Engineer: The target is the stress-response A/B barrel domain-containing protein.

Target sequence: MILHCVFLRFKAATASSEKHAVFEAIAALKDEIPGIVDVKYGQNISPEGLNGGFVDGFIVTLESPEARDGYLAHPQHVEVGERLVSLTDGGLAGLLVFDMNV

Starting minibinder sequence: MSPYEKTVEKMLRLLERTDDPEFAAMYARITLIVLIYMAKHGQAEIAAKLHRMLLASPAFQKLVREHPERQSVQVVQRLLREVEQALREAAQ

Backbone model:
Amino acid sequence: MILHCVFLRFKAATASSEKHAVFEAIAALKDEIPGIVDVKYGQNISPEGLNGGFVDGFIVTLESPEARDGYLAHPQHVEVGERLVSLTDGGLAGLLVFDMNV
Amino acid sequence: MSPYEKTVEKMLRLLERTDDPEFAAMYARITLIVLIYMAKHGQAEIAAKLHRMLLASPAFQKLVREHPERQSVQVVQRLLREVEQALREAAQ
């Protein structure tokens, strides 16, 4: 099972409603893309302050590396991902992506 | 036309229209991820055609030539080698 973890820095001007809407669009992919087990999203609530500015994020649980590869290439994911990157501070530099096998 | 092919064609159009090298790298990266998947999943001939279109793109050539130090472009270069490998394997 793969945890596809995406932590991000939104642009400072990004409204809370825009953050929520894009995370809901990511969560909705569970109904469209095979192999998604679960999607969770939220804010970094760690009191330690060791976040590098990455205070928002989501985790997509995928059945397998093959499911993860299909997810990344899926046209619906591409569309939502393009929208997400347009909201980040620094585009791709505003994303931290960490895949782990669990 | 498959949804994957339509997605790549959209990315190629966006790549040609952007002046921002980070967005250009993003569109190129997405293109390459989708092409690798297509090559491995029964669409290798179409993926090879779209790969040639990417390489012929003036915007792509400019991105690689002018911004080689960017981490985003270094990722694109690595994925470019992966597409080439996937296409070779599909031709065997």

Analyst: Every structure and outcome here reflects a computed prediction of the interface, not a laboratory measurement.

Engineer: The first step changes binder tyrosine 4 to valine. In helix 1, Tyr4 rests against the target's Ala73 and Pro75. What happens?

Analyst: The variant is a far poorer predicted binder, so the starting design remains our template, the best so far. No reliable bound arrangement emerges. Valine is probably too short to cover the surface that the aromatic ring does.

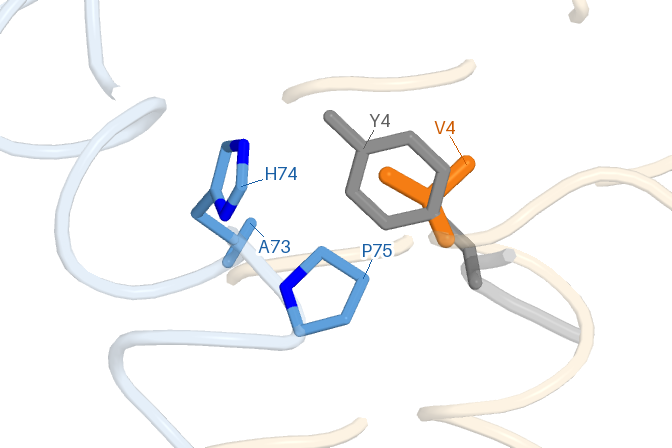
Binder tyrosine 4 to valine, with the old side chain gray, the new one orange, and target Ala73, His74 and Pro75 blue. In every panel, a dashed line is a polar contact in that particular model; a bond that most other predictions lack is treated as absent in the text.

Engineer: What about binder arginine 29 to methionine, in helix 2? Arg29 only grazes target Leu92.

Analyst: That is predicted to strengthen binding, and the mutation joins the template. Met29 settles against Leu92, likely because an uncharged, greasy side chain suits leucine better than a charged one does.

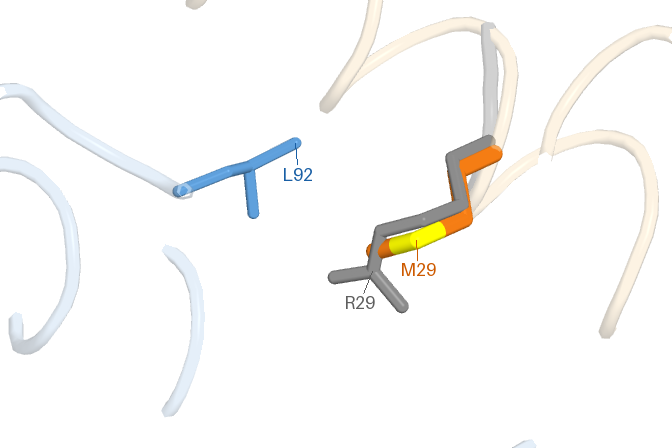
Binder arginine 29 to methionine, beside target Leu92.

Engineer: Also in helix 2, the binder's Ile33 sits against target Leu72. How does isoleucine 33 to tryptophan fare?

Analyst: Predicted affinity is lower, so Ile33 stays. Tryptophan loses the Leu72 contact and only brushes target Ala73. Its broad, rigid ring may not fit where the compact isoleucine does.

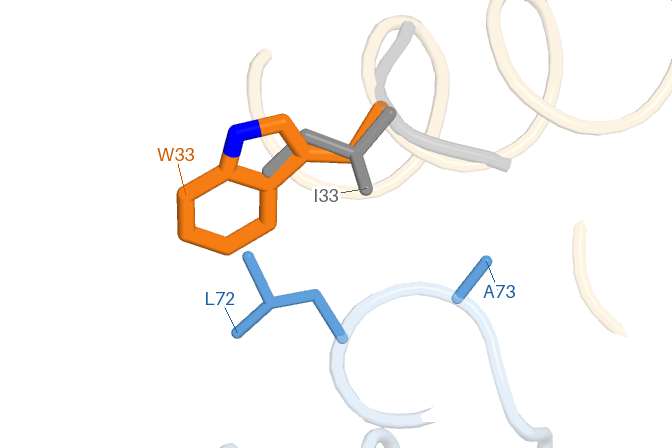
Binder isoleucine 33 to tryptophan, with target Leu72 and Ala73.

Engineer: The next step is binder leucine 14 to phenylalanine, in helix 1, where Leu14 hardly reaches target Glu82.

Analyst: It is predicted to be harmless but no help, and the template is unchanged. Phe14 makes similarly faint contact, while binder Lys10 loses its salt bridge to Glu82. Another nonpolar side chain presumably offers a carboxylate nothing new.

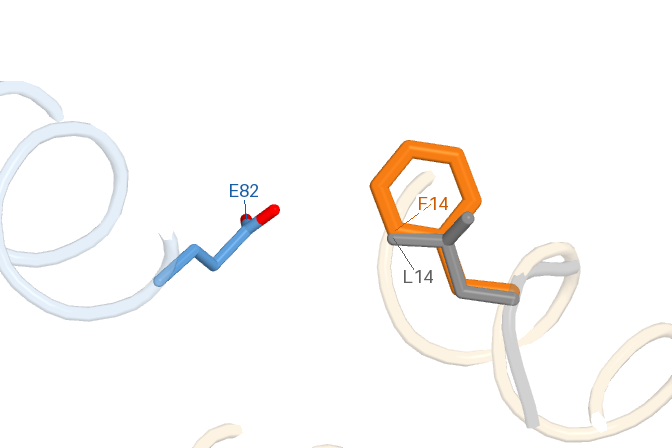
Binder leucine 14 to phenylalanine, near target Glu82.

Engineer: Back at the contact with target Leu72, what does binder isoleucine 33 to glutamate do?

Analyst: It is predicted to weaken binding and is dropped. Like tryptophan, glutamate gives up Leu72 and merely skims target Ala73. Together, the variants suggest that this spot needs both nonpolar character and moderate size.

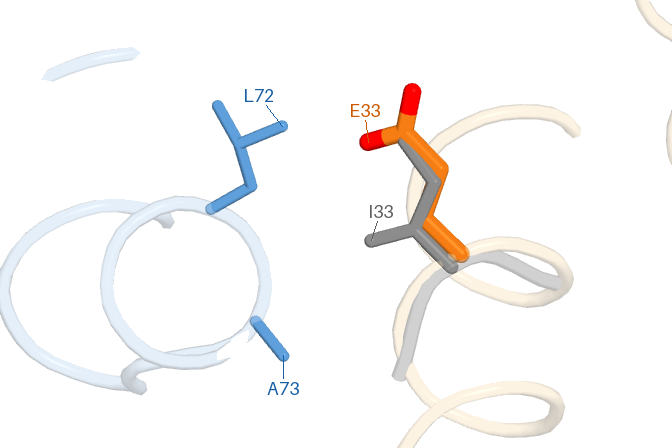
Binder isoleucine 33 to glutamate, with target Leu72 and Ala73.

Engineer: Binder Met26, in helix 2, lies against the target's Glu82, Val85 and Leu92. What follows from methionine 26 to glycine?

Analyst: The variant is expected to be a weaker binder, so the template holds. Gly26 keeps only a trace of contact with Leu92. Binder Phe23 now meets target Val85 and Gly91, but apparently cannot make up for the missing side chain. Glycine may also loosen the helix.

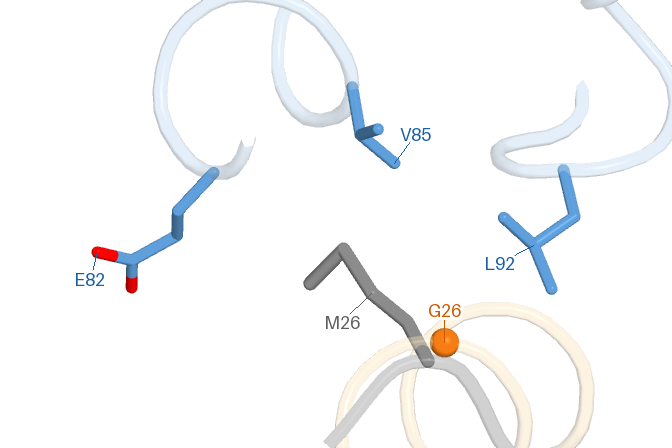
Binder methionine 26 to glycine, with target Glu82, Val85 and Leu92.

Engineer: And binder leucine 14 to lysine, where the leucine just grazes target Glu82?

Analyst: This is a better predicted binder and becomes the template, with Met29 retained. Lys14 lies along Glu82 and forms a salt bridge with it, while binder Lys10 loses its own. Position 14 seems well placed to supply a positive charge, which neither leucine nor phenylalanine can do.

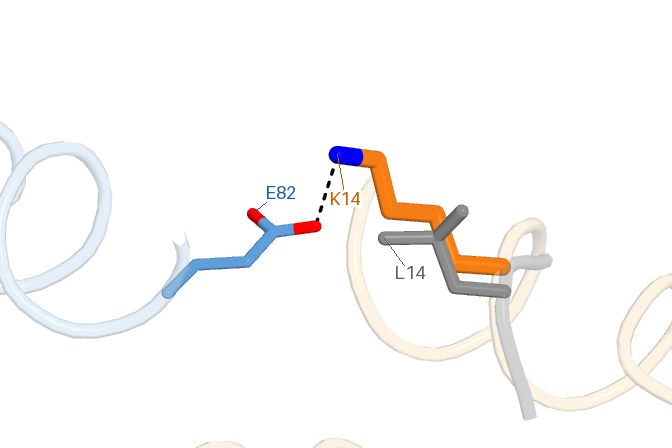
Binder leucine 14 to lysine, near target Glu82.

Engineer: In helix 2, binder Glu22 lightly touches the target from Gly90 through Ala93. How about glutamate 22 to tyrosine?

Analyst: The mutation is predicted to be harmful and is left out. Tyr22 retains only a faint contact with Gly90. Such marginal contacts do not really explain the decline.

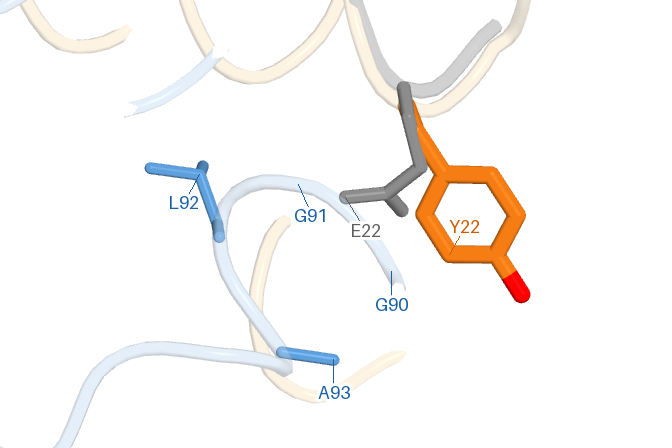
Binder glutamate 22 to tyrosine, with target Gly90, Gly91, Leu92 and Ala93.

Engineer: One turn along, binder Ala25 scarcely meets target Leu92. What does alanine 25 to leucine give?

Analyst: Predicted affinity is about the same, so Ala25 stays. Leu25 rests on Leu92, and binder Ile33 gains contact with target Ala73, but binder Met29 comes off Leu92. This looks like one hydrophobic contact traded for another.

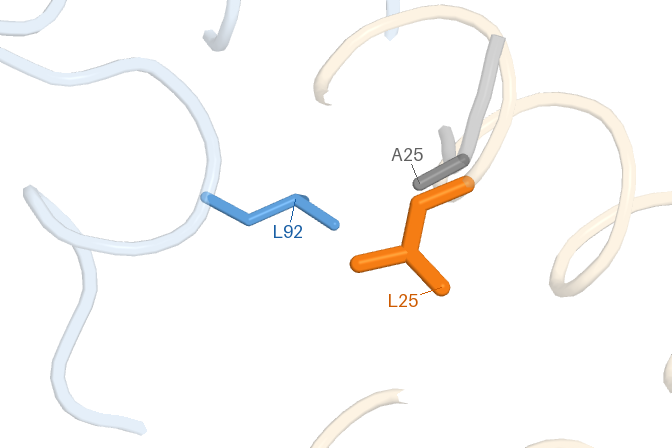
Binder alanine 25 to leucine, beside target Leu92.

Engineer: Next is binder valine 34 to methionine. Val34, in helix 2, leans on target Ala73.

Analyst: It is predicted to be neutral and is not carried forward. Met34 keeps Ala73 and reaches target Val78, while binder Thr7 picks up target Pro75. The cost of ordering a flexible side chain may cancel the extra packing.

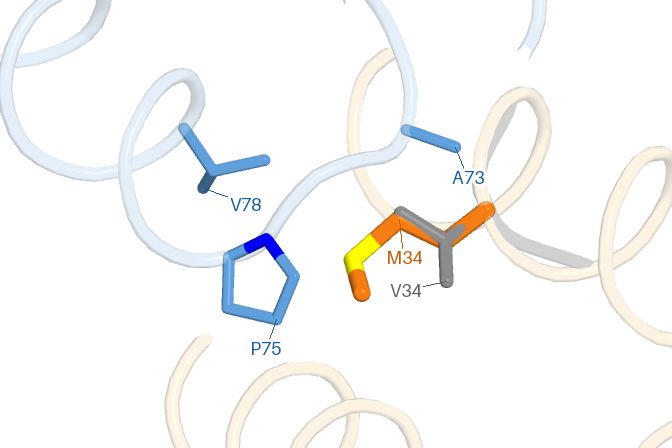
Binder valine 34 to methionine, with target Ala73, Pro75 and Val78.

Engineer: What about binder tyrosine 4 to tryptophan, where the tyrosine covers target Ala73 and Pro75?

Analyst: That is an equally good predicted binder, more or less, and the template keeps Tyr4. Trp4 covers the same residues. Set beside the valine result, this suggests that a broad aromatic face matters more than tyrosine's hydroxyl.

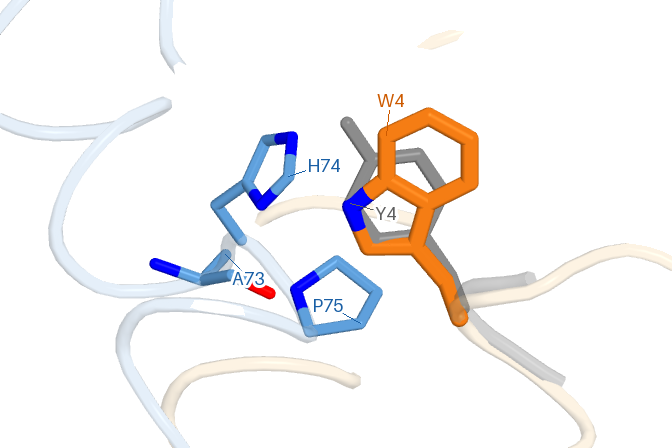
Binder tyrosine 4 to tryptophan, with target Ala73, His74 and Pro75.

Engineer: This step takes binder methionine 26 to histidine. The methionine contacts target Glu82, Val85 and Leu92.

Analyst: Predicted affinity is higher, and His26 enters the template. It hydrogen-bonds to Glu82 and still rests on Leu92. Binder Phe23 gains target Val85 and Leu92, and binder Pro3 gains target Pro75. In exchange, binder Tyr4 leaves target Ala73, and binder Lys14 and Tyr27 stop packing against Glu82. Histidine plausibly suits this boundary between polar and greasy surface, offering bulk that glycine lacks and a hydrogen bond that methionine cannot donate.

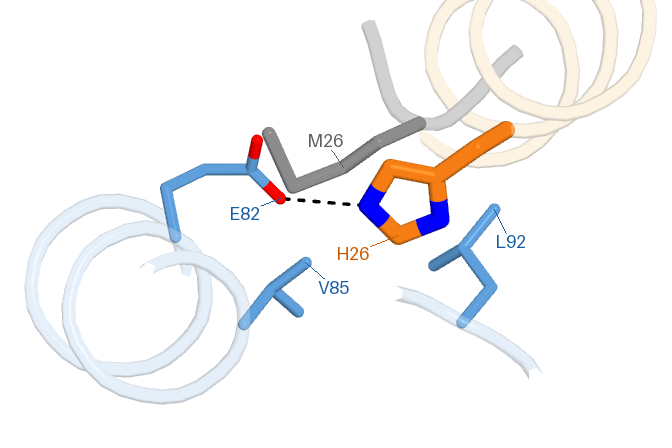
Binder methionine 26 to histidine, with target Glu82, Val85 and Leu92.

Engineer: In helix 1, binder Met11 sits on target Val78. How does methionine 11 to arginine fare?

Analyst: It is a poorer predicted binder, so Met11 stays. Arg11 keeps Val78 and forms salt bridges with target Glu79 and Glu82. However, binder His26 loses its hydrogen bond, and binder Phe23 leaves target Val85 and Leu92. The new charge pairs may pull the binder away from more useful contacts.

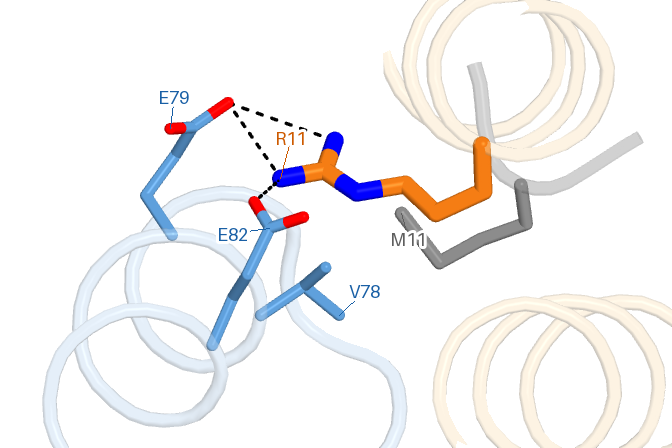
Binder methionine 11 to arginine, with target Val78, Glu79 and Glu82.

Engineer: And binder phenylalanine 23 to threonine? That helix 2 ring lies against target Val85 and Leu92.

Analyst: The mutation is predicted to weaken binding and is set aside. Thr23 has no lasting contact with the target. Binder His26 picks up Val85 but loses its hydrogen bond to target Glu82. Threonine is probably too small and polar for this hydrophobic patch.

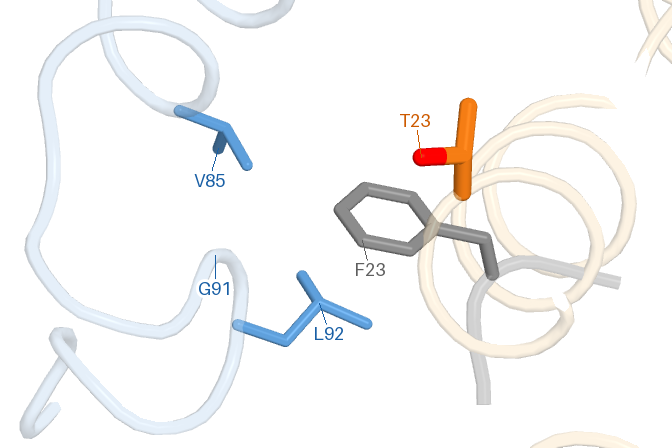
Binder phenylalanine 23 to threonine, with target Val85, Gly91 and Leu92.

Engineer: Binder Thr7, in helix 1, touches target Val78. What comes of threonine 7 to phenylalanine?

Analyst: Predicted affinity is much lower, and Thr7 remains. Phe7 contacts target Pro75, Val78 and Glu79, but the binder's Pro3, Met11 and Phe23 lose Pro75, Val78 and Val85, respectively. Despite some gains elsewhere, the ring seems to act as a wedge that disturbs the surrounding fit.

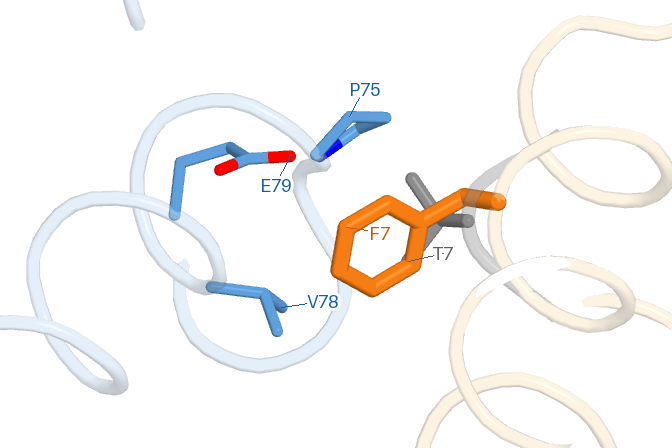
Binder threonine 7 to phenylalanine, with target Pro75, Val78 and Glu79.

Engineer: How about binder valine 34 to glutamate, at the contact with target Ala73?

Analyst: The variant is expected to be a far weaker binder, so Val34 stays. Glu34 still meets Ala73, but binder Met11 loses target Val78, and binder Phe23 loses target Val85 and Leu92. Since the longer methionine is tolerated, the likely problem is a charge in nonpolar surroundings.

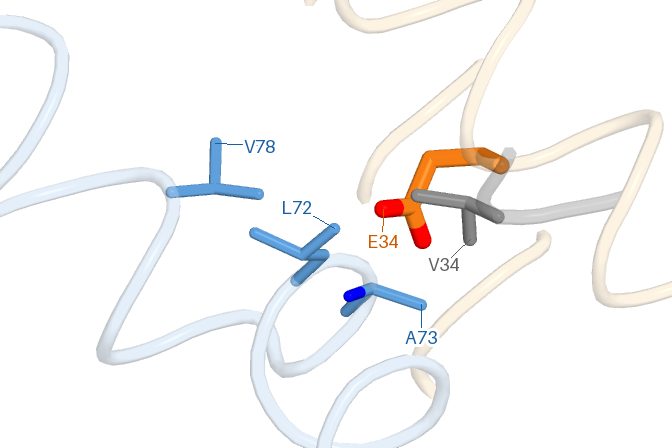
Binder valine 34 to glutamate, with target Leu72, Ala73 and Val78.

Engineer: Returning to binder Met11, which rests on target Val78, what does methionine 11 to lysine do?

Analyst: It is predicted to be harmful, and the template stands. Lys11 forms salt bridges with target Glu79 and Glu82 but gives up Val78, and binder Phe23 again leaves target Val85 and Leu92. As with arginine, added charge pairs apparently fail to repay the lost packing.

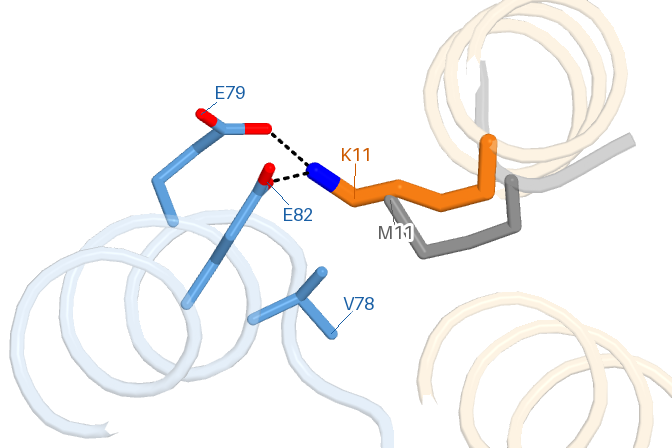
Binder methionine 11 to lysine, with target Val78, Glu79 and Glu82.

Engineer: In this template, binder Glu22 just brushes target Leu92. What about glutamate 22 to asparagine?

Analyst: That is a poorer predicted binder, so Glu22 is kept. Asn22 hydrogen-bonds to the backbone of target Gly90, but binder Phe23 loses Leu92, and binder His26 loses its bond to target Glu82. Both replacements at position 22 remove a negative charge, which might help stabilize or orient the helix, though the contacts do not establish that.

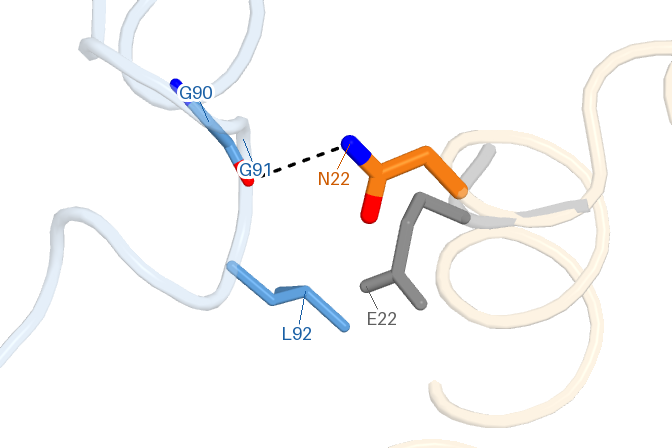
Binder glutamate 22 to asparagine, with the old binder laid onto the new pose, near target Gly90, Gly91 and Leu92.

Engineer: Which design is best overall?

Analyst: The template combining arginine 29 to methionine, leucine 14 to lysine and methionine 26 to histidine. It is a far better predicted binder than the start, with a confidently modelled interface.

Final sequence: MSPYEKTVEKMLRKLERTDDPEFAAHYAMITLIVLIYMAKHGQAEIAAKLHRMLLASPAFQKLVREHPERQSVQVVQRLLREVEQALREAAQ

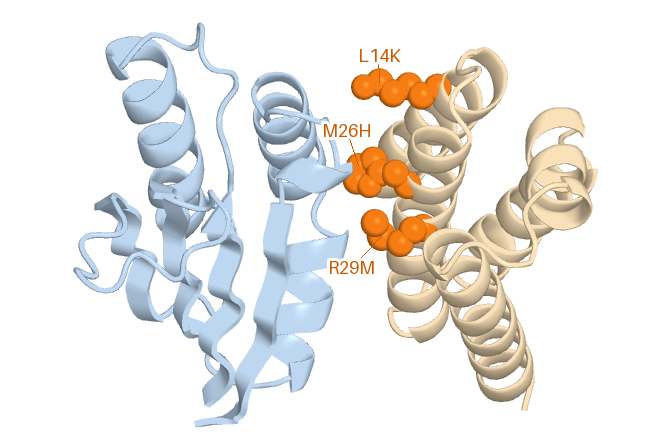
The whole final complex, with the target pale blue, the binder pale orange, and side chains that differ from the start as orange spheres.

Engineer: So what does this target want from a binder?

Analyst: The predictions favor a mostly nonpolar face with well-placed partners for target Glu82. On binder helix 1, that means Pro3 and an aromatic residue at position 4 against target Pro75, with small Thr7 and uncharged Met11 on target Val78. On helix 2, binder Ile30, Ile33 and Val34 supply medium-sized hydrophobic groups for target Val78, Leu72 and Ala73, while binder Tyr37 covers target Gly70 and Ala73.

The target's Val85 and Leu92 favor a large nonpolar group such as binder Phe23. Its Glu82 takes a salt bridge from binder Lys14 and a hydrogen bond from binder His26. Methionine is preferred to arginine at binder position 29, although its Leu92 contact does not persist in the final model, and binder Glu22 is worth keeping despite touching little.

On the binder, the predictions argue against small side chains at positions 4, 23 and 26, bulky rings at 7 and 33, negative charge at 33 and 34, and positive charge at 11. They also favor judging each new contact by what it displaces elsewhere.